A tryptophan in a loop near the target's N-terminus marks this site, alongside two β-strands whose edges can pair with a partner. The target is the SUF system FeS cluster assembly SufBD core domain-containing protein from Sporomusaceae, and its partner here is a 69-residue minibinder. All structures and binding changes below are computed predictions, not observations.

Target sequence: MAKQSEQINHIPVRTWNWLGVNESTLAVSLPAVTEYRKQSVCQAGGTKVKITEISACRDVINRLETENRLKAGASDATSVFAATYFNSGYFIETAPGEKCEKPVVLQYELDEENPVLVDQHFIYARENSELTVVIRYSSQAGSKAYHNGLTKIVACAGAVVRLIKVQLLAGDAYHIDAVGTAADEQSVIDCTLIELGAQQIISNCQTRLAGAGSAGNINSIYFGDKHRQIDIHYQLSYQARETVGEIKARGALLDQSKKTFRGTLDFIKGASGARGKEEEYAVLLSPEVRNRSIPLMLCSEDAVEGQHAASAGKVDENKLFYLMSRGLSETEAKKLVIEAAFQPILAEVPLAALKEEISNYVQGRLSHVQ

Starting binder: VFELIVILIVVEKNDDGSEDRFDLIIRIDDDGRPRVRARRRGSRRRFRVLVVNLDDSGTVSVSFVLVKN

In silico complex, binder last:
């Protein structure tokens, strides 16, 4: 397998090159993509959606991508790779007006027999329908798992789509993930992206608020320890009148981990009355972490409101000392601080068992801090 | 090596094809001393930075609001 270098997560407006933030470089080798057999698809009772293996849906996907001008990918190369060489994934479609009360749950585990996952998902929510999709990723330690995922969403007029992706890969894994969405008139798309595992995390999400009165949110958690690298670019494009949307992120960094978080609010000509906000907060729990935040606002329209808030701070050592003086181990005290920071985003996760799994994952990671 | 960087970039494209731009760079390295650089291009003052909080504990907080009528 030839080693490849690829630039990813570039910002649409460049700043000084010496700051090193305009894009990042991906240096992981592209794997041979073999068969993947360890997926699980579950939809609980009630109204059901149509779920079809993605390989059977190329023509409809190409049409929907073109009609909705979908953009997805941390780079063209990574998205083309996922769209071409996928070895799993589903096309998920609602009927018009269909209100799906229970989520569709997709689970992927990578192991020594299934070390490579390249998944492609397409969610097509018809007019006035509602759908929640949960996608969960895990891997066995030692499998050196490679994950490259691509998820696309088209929400037709009045539709409501909630996507929750929870990444709990082992620390030796590589993770590249991209979400691209388009929201039509009065529709809502909420994406919640929980990025806890892998040695390298590359996460990209782009939402087009294309129809008047549409709304879209991107919520995220990230967690870095050891020498892990986290590289994120989330973008909301406000393309029609009265569109609204927020990016909200919470992170924790330990050891020598490194994070770059790029958030873009782009108010396009035609977006009068649009309102956008980005909030990112990172708690820094070790003296050698590297934390970069790049809020970007582009504005080509009148009568808009945009807000960025970015903050990062070292954890209050007196607070940790107090917690330990009341009987908590250092690990328990750190877990409380981290989970409190994550709480505003964790509220978006719909399944109590999944919330508990996230908590247990954080506990497991902190038990190896040394 | 510790590094904390916040880089705010705001670009406004006007109807006449001109651009107004504001860059704010806040950087804290191993010595804990914040370094702040700001650069504004264009003649219009349409951007408002509401809060920049830099304290001795190493906390950086930047808030920015754009309101365009």
């Amino acid at each position: 397998m030839a080693k490849q270098s690829e630039q990813i997560n570039h910002i649409p407006v460049r700043t000084w090159n010496w700051l090193g933030v305009n894009e990042s470089t991906l240096a992981v080798s592209l794997p041979a993509v073999t068969e993947y057999r360890k997926q699980s698809v579950c939809q609980a009772g009630g109204t059901k959606v149509k779920i079809t293996e993605i390989s059977a849906c190329r023509d409809v996907i190409n049409r929907l991508e073109t009609e909705n001008r979908l953009k997805a990918g941390a780079s063209d190369a990574t998205s083309v790779f996922a769209a071409t060489y996928f070895n799993s994934g589903y096309f998920i479609e609602t009927a018009p007006g269909e209100k799906c009360e229970k989520p569709v749950v997709l689970q992927y585990e990578l192991d020594e027999e299934n070390p490579v996952l390249v998944d492609q998902h397409f969610i097509y929510a018809r007019e006035n329908s509602e759908l929640t999709v949960v996608i969960r990723y895990s891997s066995q330690a030692g499998s050196k798992a490679y994950h490259n995922g691509l998820t696309k969403i088209v929400a037709c007029a009045g539709a409501v789509v909630r996507l929750i992706k929870v990444q709990l890969l082992a620390g030796d894994a590589y993770h590249i993930d991209a979400v691209g969405t388009a929201a039509d008139e009065q529709s809502v798309i909420d994406c919640t992206l929980i990025e806890l595992g892998a040695q390298q995390i590359i996460s990209n999400c782009q939402t087009r608020l294309a129809g008047a009165g549409s709304a879209g949110n991107i919520n995220s958690i990230y967690f870095g320890d050891k020498h892990r690298q986290i590289d994120i670019h989330y973008q909301l494009s406000y393309q029609a009148r009265e569109t609204v949307g927020e990016i909200k992120a919470r992170g924790a960094l330990l050891d020598q981990s490194k994070k770059t978080f790029r958030g873009t609010l782009d108010f396009i000509k035609g977006a009068s009355g649009a309102r956008g906000k980005e909030e990112e907060y990172a708690v820094l729990l070790s003296p050698e972490v590297r934390n970069r935040s790049i809020p970007l606002m582009l504005c080509s329209e009148d009568a808009v409101e945009g807000q960025h808030a970015a903050s990062a701070g070292k954890v209050d050592e007196n607070k940790l000392f107090y917690l330990m003086s009341r009987g908590l181990s250092e690990t328990e005290a750190k877990k409380l601080v981290i989970e409190a920071a994550f709480q505003p985003i964790l509220a978006e996760v719909p399944l109590a068992a999944l919330k508990e799994e996230i908590s247990n994952y954080v506990q497991g990671r902190l038990s190896h801090v040394q | 090596v510790f590094e904390l960087i916040v880089i705010l970039i705001v670009v406004e494209k006007n109807d006449d094809g001109s651009e107004d731009r504001f860059d704010l760079i806040i950087r804290i390295d191993d010595d804990g001393r914040p370094r702040v650089r700001a650069r504004r291009r264009g003649s219009r003052r349409r951007f408002r930075v509401l809060v920049v909080n830099l304290d001795d504990s190493g906390t950086v907080s930047v808030s920015f609001v754009l309101v365009k009528n």

That tryptophan, target Trp16, lies against the binder's second and third strands. The binder's first strand pairs with target Val289 to Cys299, and its fifth with Gly306 to Ala312. Below, three-digit positions belong to the target, and all others to the binder unless marked otherwise.

Problem: What does E3G+E12S+K68G do to the starting design?

Solution: It is predicted to diminish binding and is dropped. Gly3 loses the salt bridges to Arg290 and Arg292 and a backbone hydrogen bond to Val289. Gly68 trades a salt bridge with Asp302 for a backbone bond to Val304, while position 12 stays peripheral. Lost charge pairs and glycine's flexibility are plausible causes.

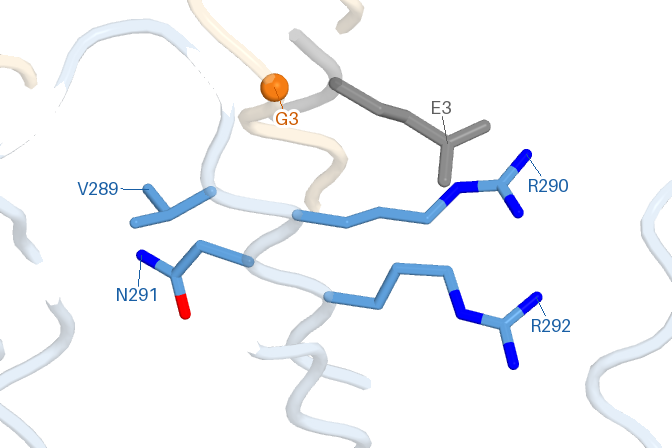
E3G near target Val289 to Arg292, with the old side chain gray, the new residue orange and target residues blue. Each close-up shows one of several predicted models, with close polar atoms joined by dashes; the discussion ignores those that don't recur across predictions.

Problem: How does L4F+R21G+G58K fare?

Solution: Predicted binding hardly moves, so the starting design stays. Phe4 adds Asn291 to its contact with Ala312, and Lys58 bonds to the Lys314 backbone and pairs with Asp316. Gly21, however, gives up a hydrogen bond to target Arg14. These changes may cancel.

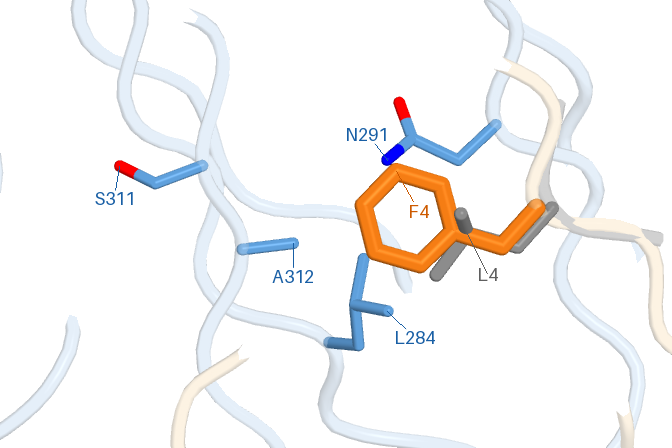
L4F beside target Leu284, Asn291, Ser311 and Ala312.

Problem: What follows from F2P+I5D+V6I?

Solution: The modelled interaction gets stronger, and this mutant becomes the best design so far. Asp5 keeps isoleucine's backbone bonds and adds salt bridges to Arg290 and Arg292, suggesting that an acid suits this basic patch. Pro2 still rests on Leu284, Pro287 and Val289, and position 6 shifts from Pro295 to Ala310. No single mutation can be credited.

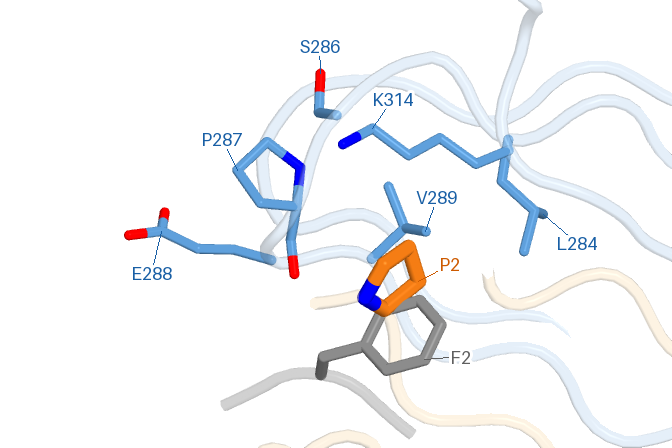
F2P among target Leu284, Pro287, Val289 and Lys314.

Problem: What is the effect of P2F+R37L+N69W?

Solution: This mutant is expected to hurt and is set aside. Phe2 regains Lys314, Leu37 settles against target Trp18, and Trp69 only grazes Ala303. Elsewhere, Ile7 leaves target Val21. The contacts do not clearly explain the decline.

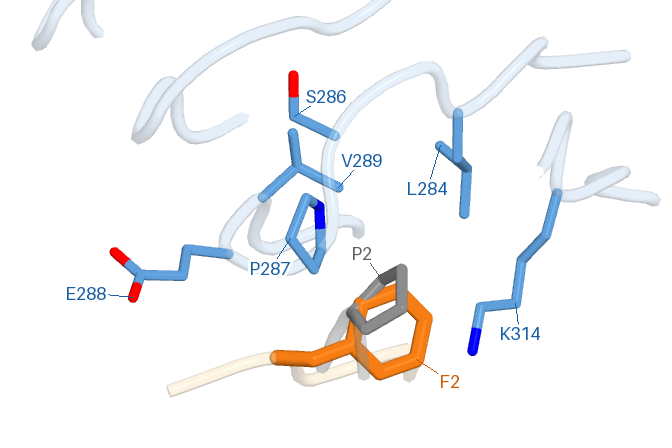
P2F beside target Leu284, Pro287, Val289 and Lys314.

Problem: What about P2F+L4I+D23E?

Solution: The modelled interaction is about the same, and nothing is kept. Phe2 loses the steady contacts that proline made, Ile4 moves from Asn291 to Leu284, and Glu23 hydrogen-bonds to target Thr15 instead of target Trp16. Gains and losses seem to balance.

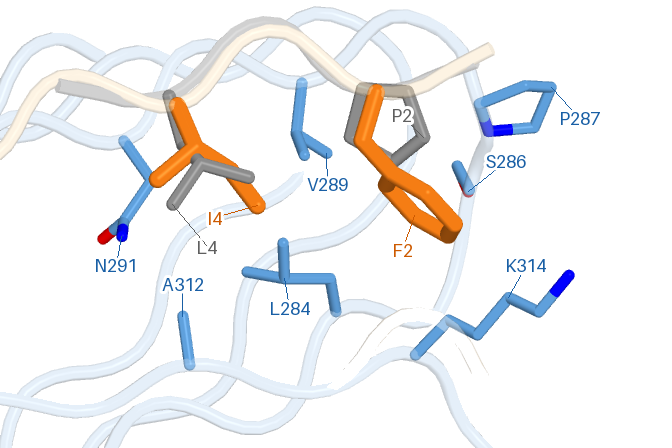
P2F+L4I near target Leu284, Val289, Asn291 and Ala312.

Problem: How does the complex respond to D5I+L8V+S57D?

Solution: These mutations are predicted to destabilize it and are discarded. Ile5 keeps the strand pairing but cannot form salt bridges with Arg290 and Arg292, and Glu3 also loses its bridge to Arg290. The shorter Val8 no longer reaches His308, while position 57 remains marginal. Unpaired arginines may contribute to the loss.

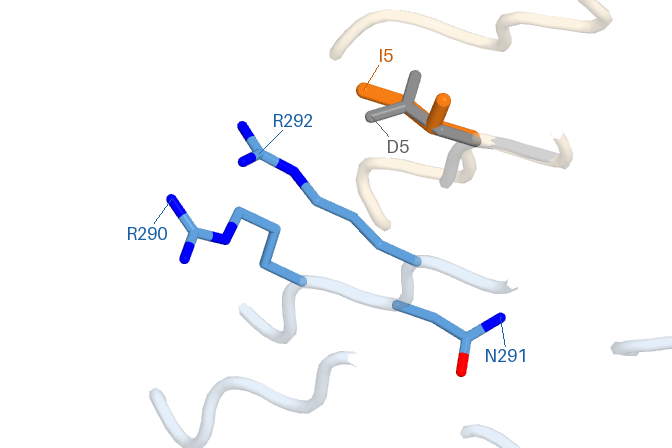
D5I facing target Arg290, Asn291 and Arg292.

Problem: What comes of V1M+L4I+F64G?

Solution: It is predicted to boost binding and becomes the best design so far. Ile4 exchanges polar Asn291 for Leu284 and Ala312, likely a better match for a hydrophobic side chain. Gly64 keeps its backbone bond to His308 but gives up packing against Met297, and Met1 only brushes the target. Elsewhere, Arg44 and Arg46 engage Asp302, while Asp5 loses its bridge to Arg292. L4I also appeared in a neutral mutant, so its own share is uncertain.

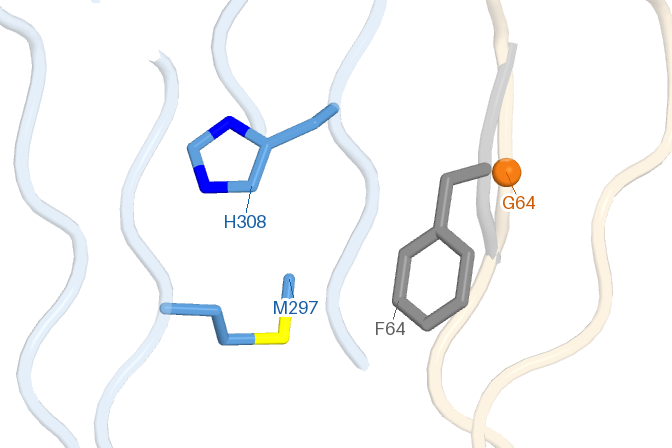
F64G beside target Met297 and His308.

Problem: Where does P2F+D5I+F22L lead?

Solution: The modelled interaction gets weaker, so the mutant is dropped. Positions 2 and 5 keep their partners, and position 22 stays off the interface, leaving the result unexplained by contacts. Both mutants carrying D5I have fared worse, hinting that negative charge near the arginines matters even without a steady salt bridge.

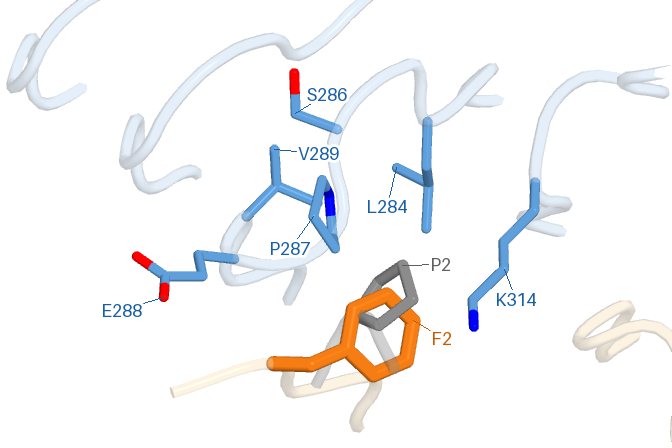
P2F with target Leu284, Pro287, Val289 and Lys314.

Problem: What does I7V+S57R+T59N change?

Solution: Predicted binding stays level, and the mutations are not retained. Val7 touches target Leu19 and Ile294 just as isoleucine did, probably because both are β-branched and hydrophobic. Positions 57 and 59 remain at the fringe.

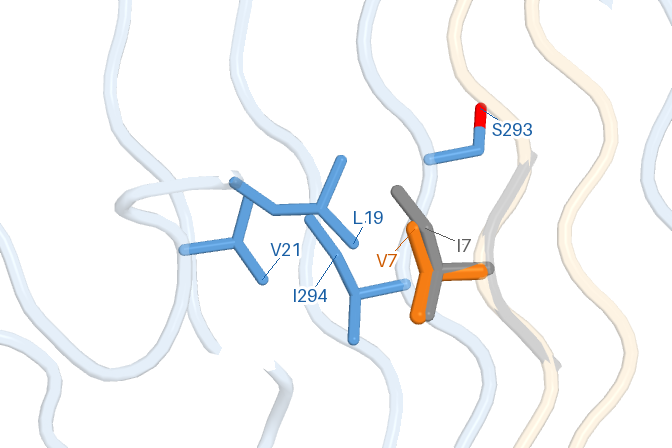
I7V among target Leu19, Val21, Ser293 and Ile294.

Problem: And I7V+D23E+S57R?

Solution: It is expected to make little difference and is not adopted. Here Val7 leaves target Leu19 and Ile294 for target Val21, keeping its backbone bond to Ser293. Glu23 again switches from target Trp16 to target Thr15, and Arg57 barely reaches Lys314. These look like even exchanges.

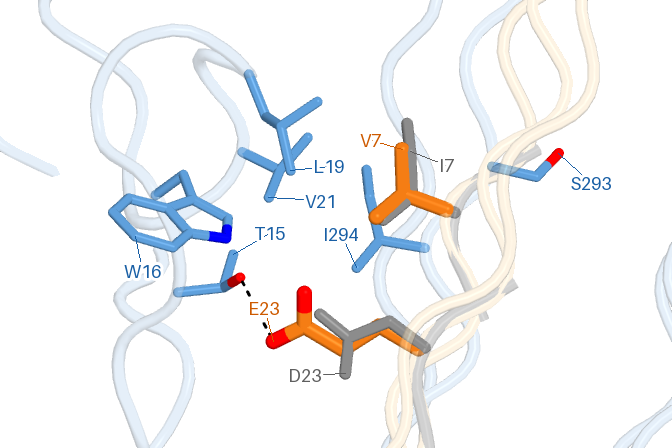
I7V+D23E near target Thr15, Trp16, Leu19, Val21 and Ile294.

Problem: How does R21E+D23I+F47I compare?

Solution: It is predicted to diminish binding and is left behind. Glu21 hydrogen-bonds to the target's Thr15 and Trp16 instead of its Arg14. Ile23 trades a hydrogen bond to target Trp16 for contact with target Leu19, and Ile47 loses a faint contact with Met297. Meanwhile Ile7 comes away from target Leu19 and Ile294, which may outweigh the new contacts.

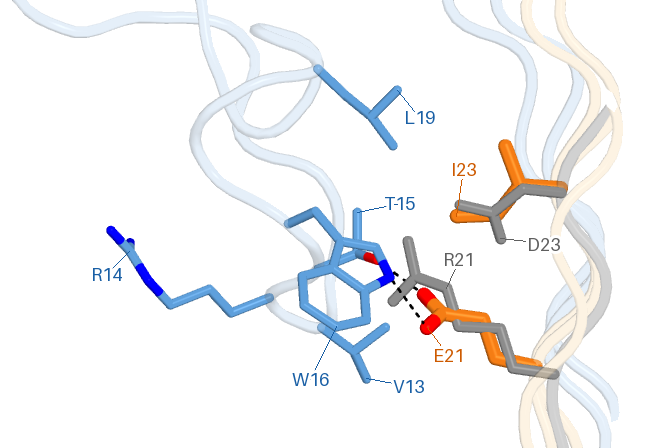
R21E+D23I beside target Arg14, Thr15, Trp16 and Leu19.

Problem: What happens with V11L+E12D+F47L?

Solution: A less stable complex is predicted, so none is kept. Leu11 preserves valine's backbone bonds and contact with Leu298, and positions 12 and 47 contribute little directly. The cost may be indirect, since Arg44 and Arg46 lose their bonds to Asp302 and Arg27 leaves target Leu19.

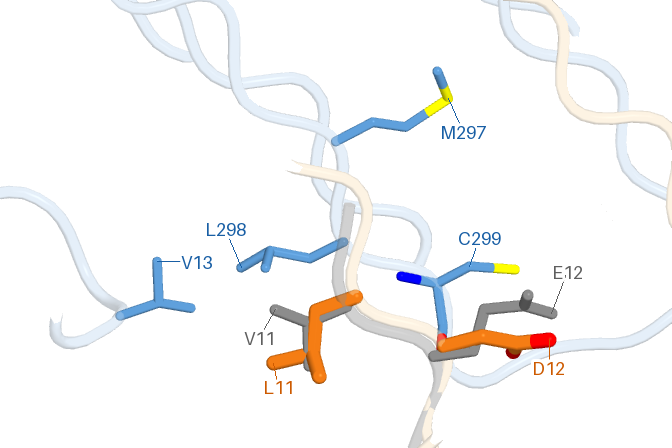
V11L+E12D near target Val13, Met297, Leu298 and Cys299.

Problem: What results from E3Q+I9V+E12K?

Solution: This combination is expected to hurt and is discarded. Gln3 reduces the salt bridge with Arg290 to a hydrogen bond, and the smaller Val9 keeps Leu296 but loses target Thr15. Lys12 pairs with Asp302 while Arg44 lets go of it, so that bridge may be only a replacement.

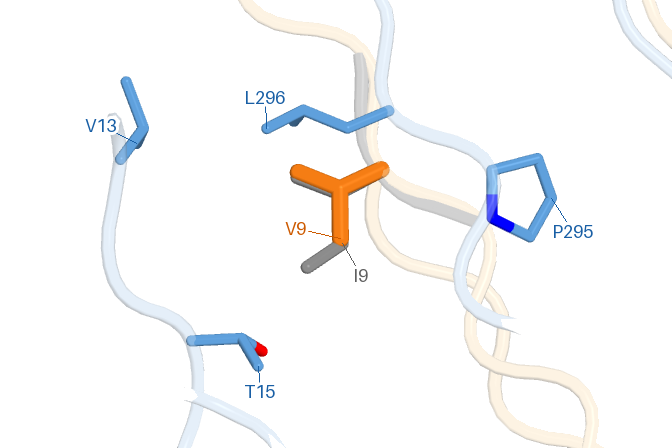
I9V among target Val13, Thr15, Pro295 and Leu296.

Problem: How does L8Q+V10A+R39N affect the interface?

Solution: Modelled binding is essentially unchanged, and the best design so far stands. Gln8 stays on Pro295 and adds a hydrogen bond to His308. That may offset the shorter Ala10 and Asn39, which largely withdraw from Met297 and target Trp16, respectively.

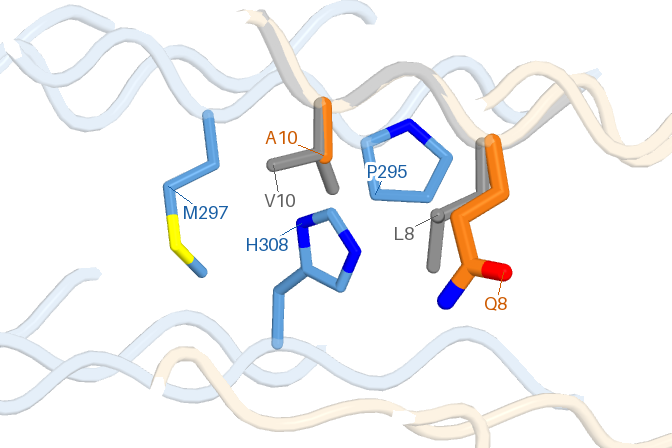
L8Q+V10A beside target Pro295, Met297 and His308.

Problem: What does R37F+R39W+V67Y bring?

Solution: The predicted effect is neutral, and the mutant is not carried forward. Trp39 lies against target Trp16 as arginine did, Phe37 finds no lasting partner, and Tyr67, like valine, only skims Val304. The aromatic rings appear to add little useful packing.

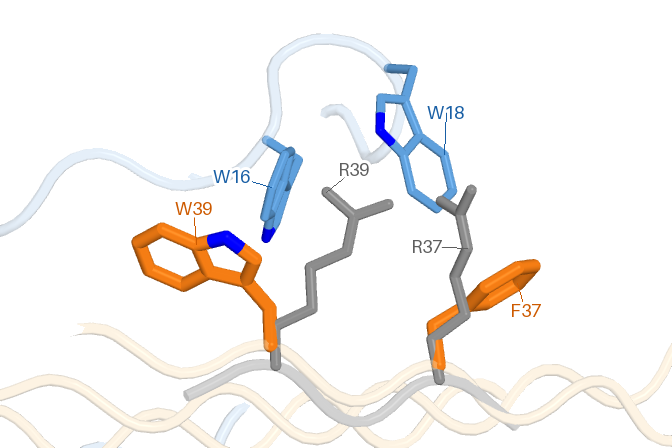
R37F+R39W near target Trp16 and Trp18.

The best design overall combines F2P+I5D+V6I with V1M+L4I+F64G, and its modelled interaction is far stronger than the starting design's.

Final binder: MPEIDIILIVVEKNDDGSEDRFDLIIRIDDDGRPRVRARRRGSRRRFRVLVVNLDDSGTVSVSGVLVKN

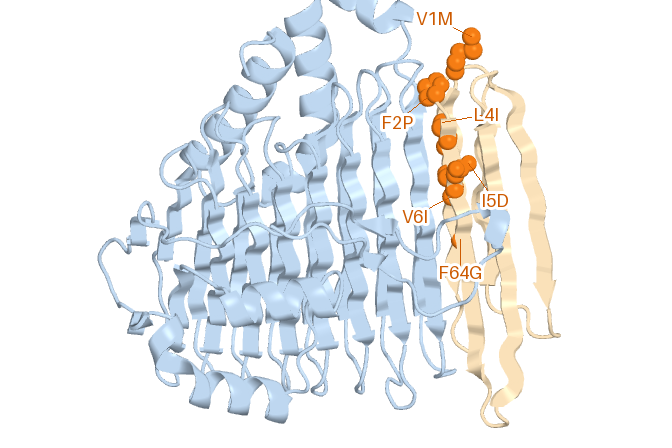
The final complex, with the target pale blue, the binder pale orange and side chains that differ from the start as orange spheres.

The predictions favor a binder that pairs its backbone with both target strands, through positions 3 to 13 and 58 to 68. On that framework they favor acids at 3 and 5 facing Arg290 and Arg292, proline at 2 and isoleucine at 4 near Leu284, and branched hydrophobic residues at 6, 7, 9 and 11, with valine tolerated at 7. Position 64 can manage with its backbone bond alone. Arg44 and Arg46 complement Asp302, while Asp23, Ile25 and Arg27 cover the target's Trp16 to Leu19.

The predictions argue against removing the acids at 3 and 5, and give no reason to restore phenylalanine at 2 or add aromatics at 37 and 39. Even conservative swaps deserve caution if they disturb the contacts with Asp302 or target Leu19. Because the mutations always came in groups, each of these preferences remains an inference.